Target, a pyridoxamine 5'-phosphate oxidase family protein: MKALEFLNKAGVYYLATVDENNQAHVRPLGFVMEYNGKLTFCTSNQKDMFKQLIFNPKVELCCIDQNLNTLRILGEAVFVTSKETQAKALEIMPSLGQMYSVGDGKFEIFSIDKAKVSCCSMSGKKIDAEL

Starting nanobody, numbered sequentially: QVQLVESGGGVVQPGRSLRLSCAASGFILRILLMGWYRQAPGKQRELVARIIYTRNIINYADSVKGRFTISRDNSKNTMYLQMNSLKPEDTAVYYCAALILTRGRKVEEHWGQGTQVTVSS

Computed backbone of the complex, before any changes:
């Protein structure tokens, strides 16, 4: 099971972050792409999520499919914001253009480094999963 | 209170160099991110270069890659921008910006007042 395929099929996934007071935060996200062999996401540098990721890059991503299998990805956020990555994200999901543009000073791109992927069924059976 | 103070701006001829400095002072536990932004008349503010301190990740705008170098001196809470091979299109007000973890354990965004860089014959 490829993680990117799972995420694209599910359409929505949840990203957990930690703030400067050790408080967990979580939100739904819908954008994902592959960049340089890594799962890659976006945000705005005006959101609390950005400040949290800069403070503590450790994250967990959680996603559920239609069979209630759960994909989890542990890793560290690394910002790779550039004209190239912004343009690629807008090409893959043009609706992001309602909020962002290349070089707007707000649009941030990050990959998950040191990713550890797991997947399990509702009953807790492990399912083979990979990046 | 946290303050960012820019210095090193000025008027120079094309092809010359300037070095900007940004000193952070105040109730700082840790600098998380520092960067340089610029704004030319009639244009939007744009990122020039930044350092994300945790992993020393450096980002440059495409228009300055190979010409500008960002660096830091952690003992002085100071960030530098070495600007080489300056062009008229680099003319702008340059702002220092930072995300700072304060002694009150709050992550705050701070901006400097800006320093003018003018590249002209």
């Amino acid at each position: 099971m490829k993680a990117l395929e799972f995420l694209n099929k599910a359409g929505v996934y949840y990203l957990a972050t930690v703030d400067e007071n050790n408080q967990a935060h979580v939100r739904p996200l819908g954008f994902v792409m592959e960049y340089n062999g890594k799962l890659t996401f976006c945000t705005s540098n005006q959101k609390d999520m950005f400040k949290q990721l800069i403070f503590n890059p450790k994250v967990e991503l959680c996603c559920i499919d239609q069979n209630l299998n759960t994909l989890r990805i542990l890793g560290e956020a690394v910002f790779v914001t550039s004209k190239e990555t912004q343009a690629k994200a807008l090409e893959i999901m043009p609706s992001l253009g309602q909020m962002y543009s290349v070089g707007d000073g707000k649009f941030e791109i990050f990959s998950i480094d040191k990713a550890k992927v797991s997947c399990c069924s509702m009953s807790g059976k492990k399912i083979d999963a990979e990046l | 209170q946290v303050q960012l103070v820019e210095s090193g701006g000025g008027v120079v001829q094309p092809g010359r160099s300037l070095r900007l400095s940004c000193a952070a002072s105040g109730f700082i536990l840790r600098i998380l991110l520092m960067g340089w932004y610029r704004q030319a008349p009639g244009k939007q503010r744009e990122l020039v270069a930044r350092i994300i301190y945790t992993r020393n990740i450096i980002n440059y705008a495409d228009s300055v890659k190979g010409r500008f170098t960002i660096s830091r001196d952690n003992s002085k809470n100071t960030m530098y921008l070495q600007m080489n091979s300056l062009k008229p299109e680099d003319t702008a007000v340059y702002y220092c910006a930072a995300l700072i973890l304060t002694r009150g354990r709050k992550v705050e965004e701070h901006w400097g007042q800006g320093t003018q860089v003018t590249v002209s014959s």

All structures and binding effects here are a model's predictions, presumably sensible but never measured.

## Design 1

Problem: What do V107I and E109D do to the starting nanobody?

Solution: They are predicted to strengthen binding, making this design the incumbent. In CDR3, I107 loses valine's backbone hydrogen bond to target E20 but extends its packing to target K51 and F55. D109 forms a salt bridge with K51, which glutamate only grazed. Either mutation could be responsible.

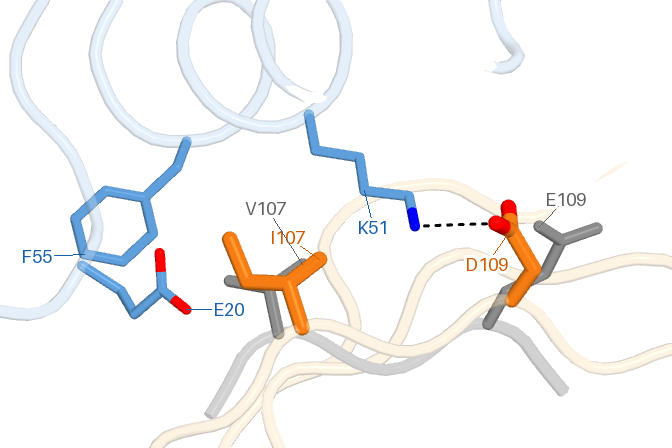
V107I and E109D (old side chains gray, new orange) beside target E20, K51 and F55 (blue). The close-ups each come from a single predicted structure, whose polar contacts are dashed; some don't hold up in repeat predictions, and the text doesn't count them.

## Design 2

Problem: How do R105G and D109G affect the incumbent?

Solution: Predicted binding is far weaker. R105 had hydrogen-bonded to target E20's backbone, and D109 had paired with target K51. The model cannot place this variant reliably, but glycines remove both side chains and may loosen CDR3.

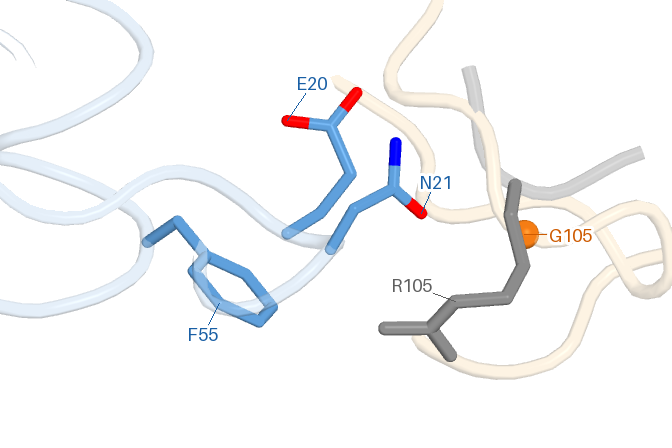
R105G beside target E20, N21 and F55.

## Design 3

Problem: What follows from R50K with R105Q?

Solution: The pair is predicted to weaken binding greatly. The arginines had supplied a salt bridge to target E108 and the bond to target E20. Shorter replacements might not reach, though there is no dependable pose to check.

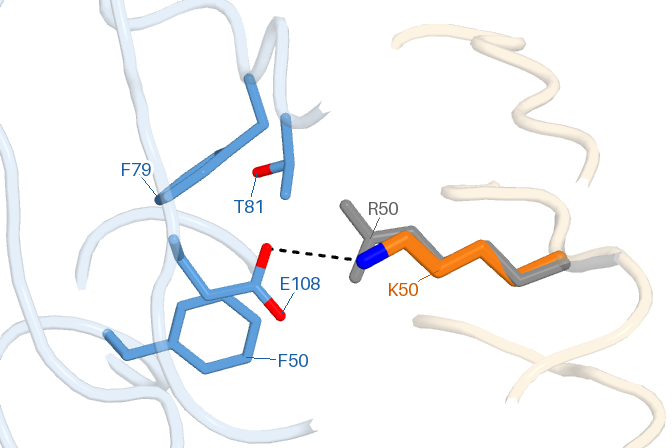
R50K beside target F50, F79 and E108.

## Design 4

Problem: How does the nanobody fare with L99E and I107Y?

Solution: Predicted binding is much weaker, and the pose is uncertain. L99 had rested against target K51 and I54, and I107 against target E20, K51 and F55. Burying a charge or fitting a bulky ring there may be costly.

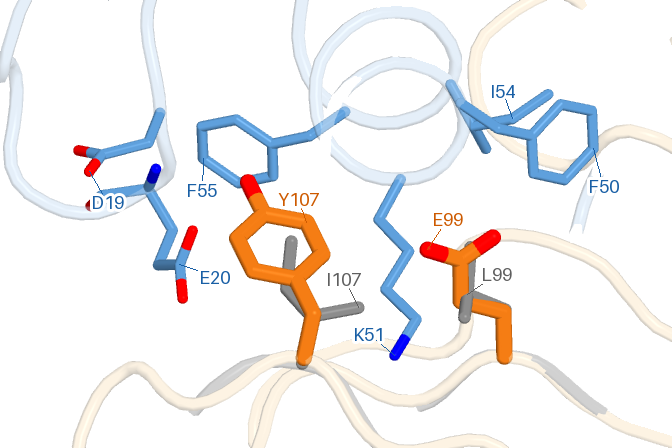
L99E and I107Y, laid onto the incumbent's pose, beside target E20, K51, I54 and F55.

## Design 5

Problem: What is the effect of L33I and K106R?

Solution: Predicted binding is essentially unchanged, so the incumbent stays. I33 keeps leucine's contact with target F50 and adds target I54, while R106, like lysine, only skims target E20. Both mutations preserve the side chain's character.

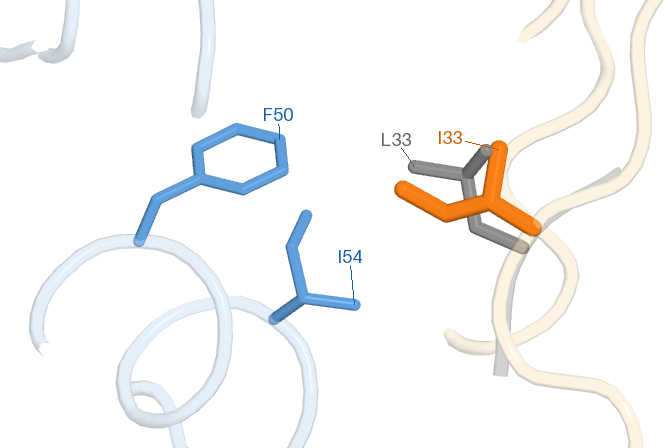
L33I beside target F50 and I54.

## Design 6

Problem: What happens with N59Q and I107M?

Solution: Predicted binding is far stronger, and both are carried forward. In CDR2, Q59 hydrogen-bonds to target F79's backbone, where asparagine had no lasting contact. M107 retains isoleucine's partners and adds target Q52. Extra reach plausibly helps at both positions.

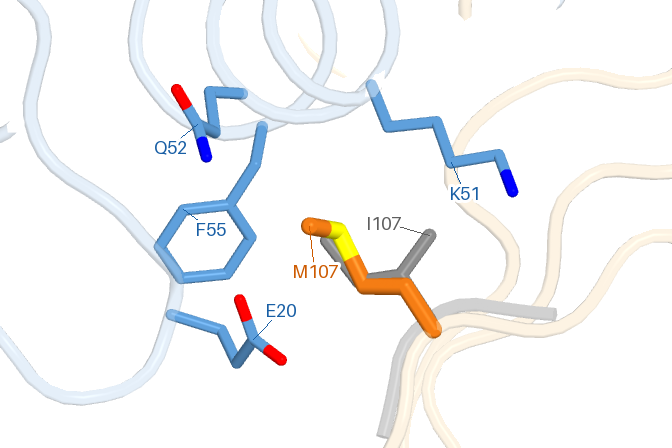
I107M beside target E20, K51, Q52 and F55.

## Design 7

Problem: How does the new incumbent respond to T54I?

Solution: The mutation is predicted to weaken binding. Binder T54 had touched target I54 and hydrogen-bonded to its backbone; isoleucine lies against target P57 instead. Losing the hydroxyl probably matters, although neighbouring contacts also shift.

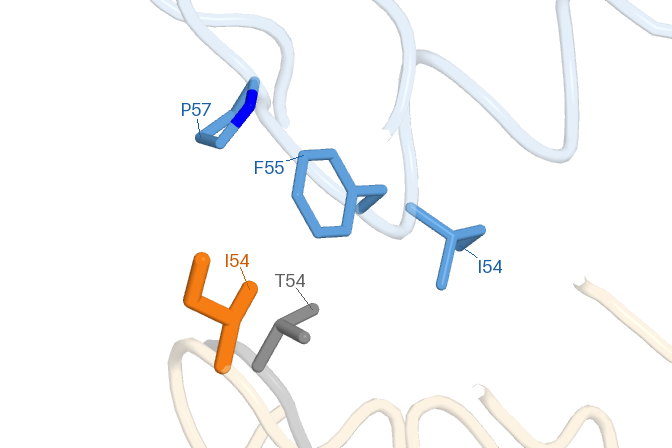
Binder T54I beside target I54, F55 and P57.

## Design 8

Problem: What do R55Y and L101I do together?

Solution: Predicted binding is far weaker. Y55 keeps arginine's contacts with target P57 and A77, adding a bond to target L53's backbone and packing against target F79. Binder position 101 trades target E20 for F55, and M107 loses target Q52. These contacts do not readily explain so large a drop.

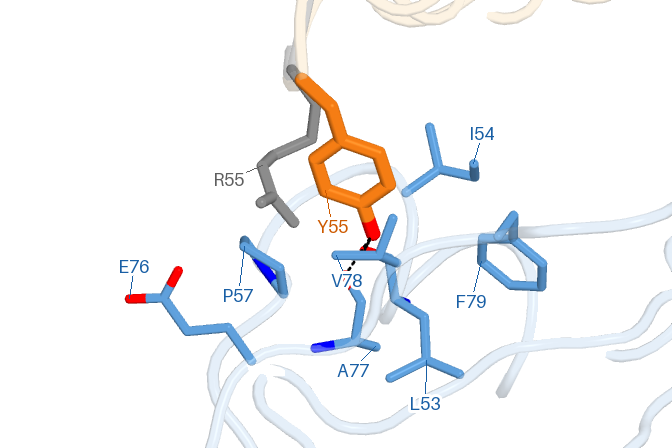
R55Y beside target L53, P57, A77 and F79.

## Design 9

Problem: Where do R30N and R50S lead?

Solution: They are predicted to weaken binding sharply, leaving no trustworthy pose. R30 had only brushed target F55, so losing R50's salt bridge to target E108 seems the likelier cause, though neither mutation is tested alone.

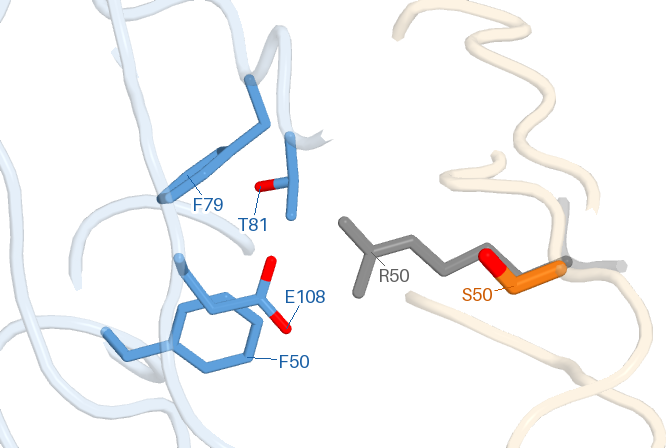
R50S beside target F50, F79 and E108.

## Design 10

Problem: What does I57Q do?

Solution: It is predicted to strengthen binding and joins the incumbent. Isoleucine had scarcely reached target V78, whereas glutamine hydrogen-bonds to target F79's backbone. An amide appears to suit this strand's available polar groups. Binder L33 also gains contact with target I54.

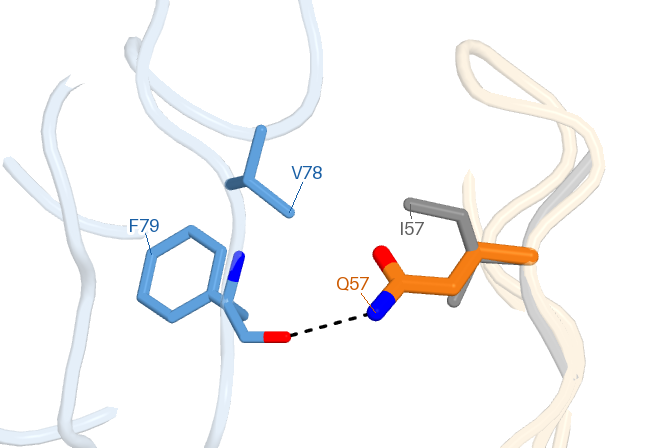
I57Q beside target V78 and F79.

## Design 11

Problem: How do Q59L and R105G fare?

Solution: Predicted binding is much weaker. L59 cannot hydrogen-bond to target F79 as glutamine did, and merely grazes target T81. G105 gives up arginine's bond and packing at target E20. Both losses may contribute.

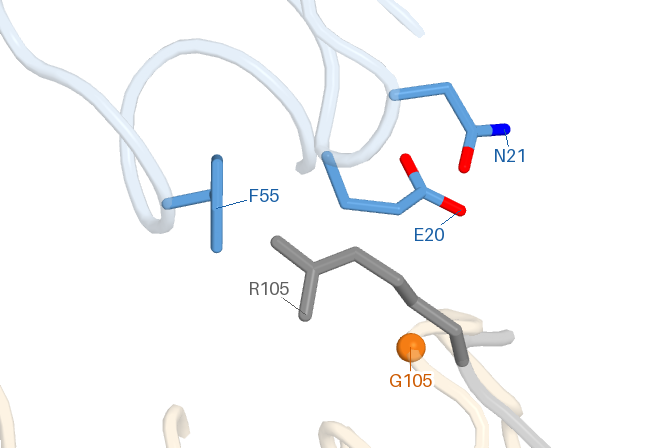
R105G beside target E20, N21 and F55.

## Design 12

Problem: What comes of R30F with T54A?

Solution: Together they are predicted to weaken binding greatly. F30 loses arginine's faint contact with target F55, and A54 loses the bond to target I54's backbone. As in design 7, the missing hydroxyl is a reasonable suspect.

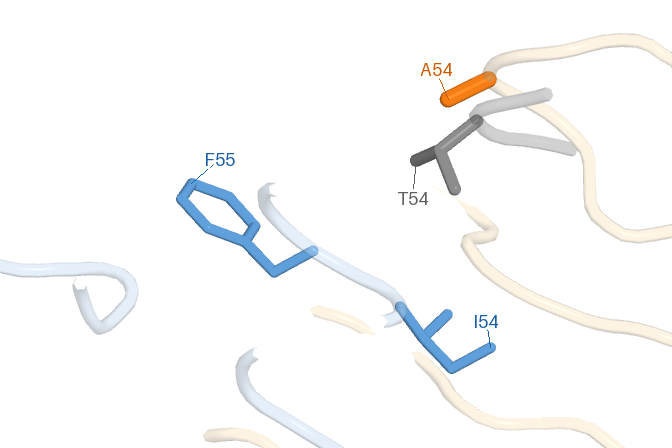
Binder T54A beside target I54 and F55.

## Design 13

Problem: What happens with Q57T and M107V?

Solution: Predicted binding is weaker. T57 loses the bond to target F79. V107 regains a backbone hydrogen bond to target E20 but lets go of target Q52 and F55. Both replacements may be too short.

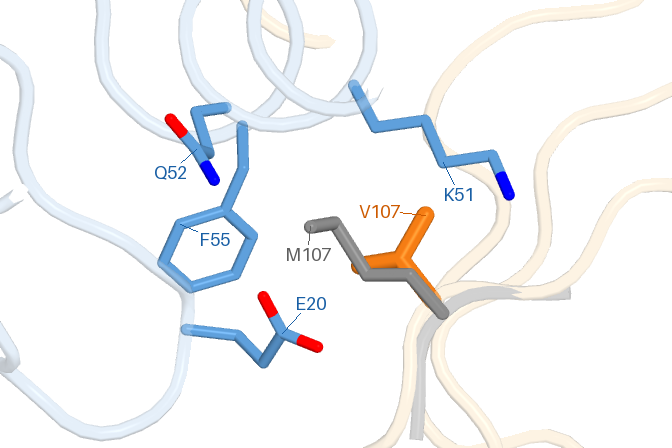
M107V beside target E20, K51, Q52 and F55.

## Design 14

Problem: How does Q59N alone compare with the incumbent?

Solution: This reversion is predicted to weaken binding. Asparagine loses the bond to target F79 and only brushes target T81. It carries the same amide on a chain one carbon shorter, suggesting that reach matters and that N59Q contributed to design 6.

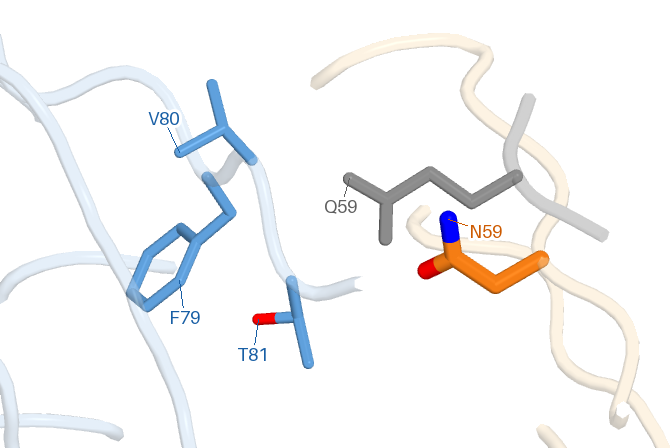
Q59N beside target F79, V80 and T81.

## Design 15

Problem: What do L32F and L33F do in CDR1?

Solution: Predicted binding is far weaker. L32 had nestled against target F55, and L33 against target F50 and I54. Larger rings may crowd this hydrophobic patch, but the variant's placement is too uncertain to tell.

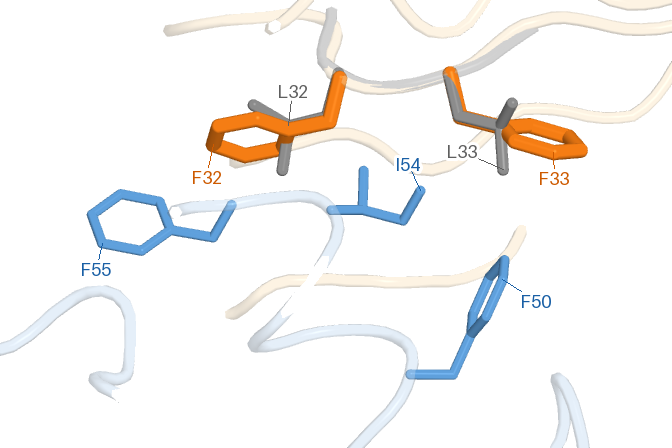
L32F and L33F beside target F50, I54 and F55.

## What the target wants

Design 10 is the best overall. It carries I57Q, N59Q, V107M and E109D, and its predicted binding is far stronger than the starting nanobody's, with a confidently modelled interface.

Final sequence: QVQLVESGGGVVQPGRSLRLSCAASGFILRILLMGWYRQAPGKQRELVARIIYTRNQIQYADSVKGRFTISRDNSKNTMYLQMNSLKPEDTAVYYCAALILTRGRKMEDHWGQGTQVTVSS

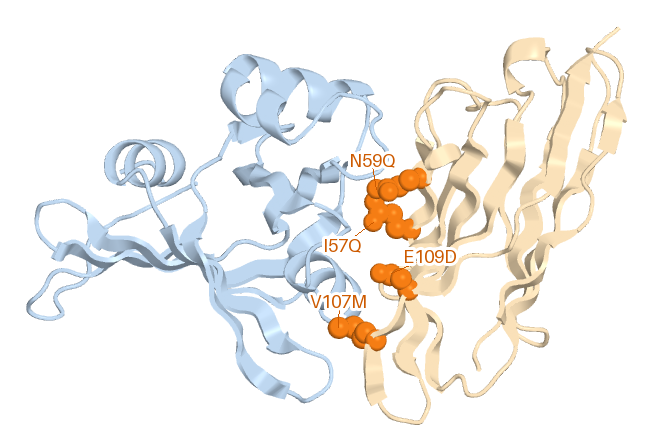
The final complex, with the target pale blue, the binder pale orange and mutated side chains as orange spheres.

The predictions favor aliphatic side chains at binder positions 32, 33, 52 and 99 against the target helix bearing F50, I54 and F55, with a long, flexible methionine at 107. Around this patch, they favor hydrogen bonds to the target's backbone: glutamines at 57 and 59 for F79, threonine at 54 for I54, and arginine at 105 for E20. Binder R50, R55 and D109 complement the charges of target E108, E76 and K51, respectively.

Single mutations argue against shortening binder Q59 or making T54 hydrophobic. Paired mutations, where blame is less certain, argue against aromatic rings at 32, 33, 55 or 107, a negative charge at 99, glycine at 105 or 109, and replacing R50.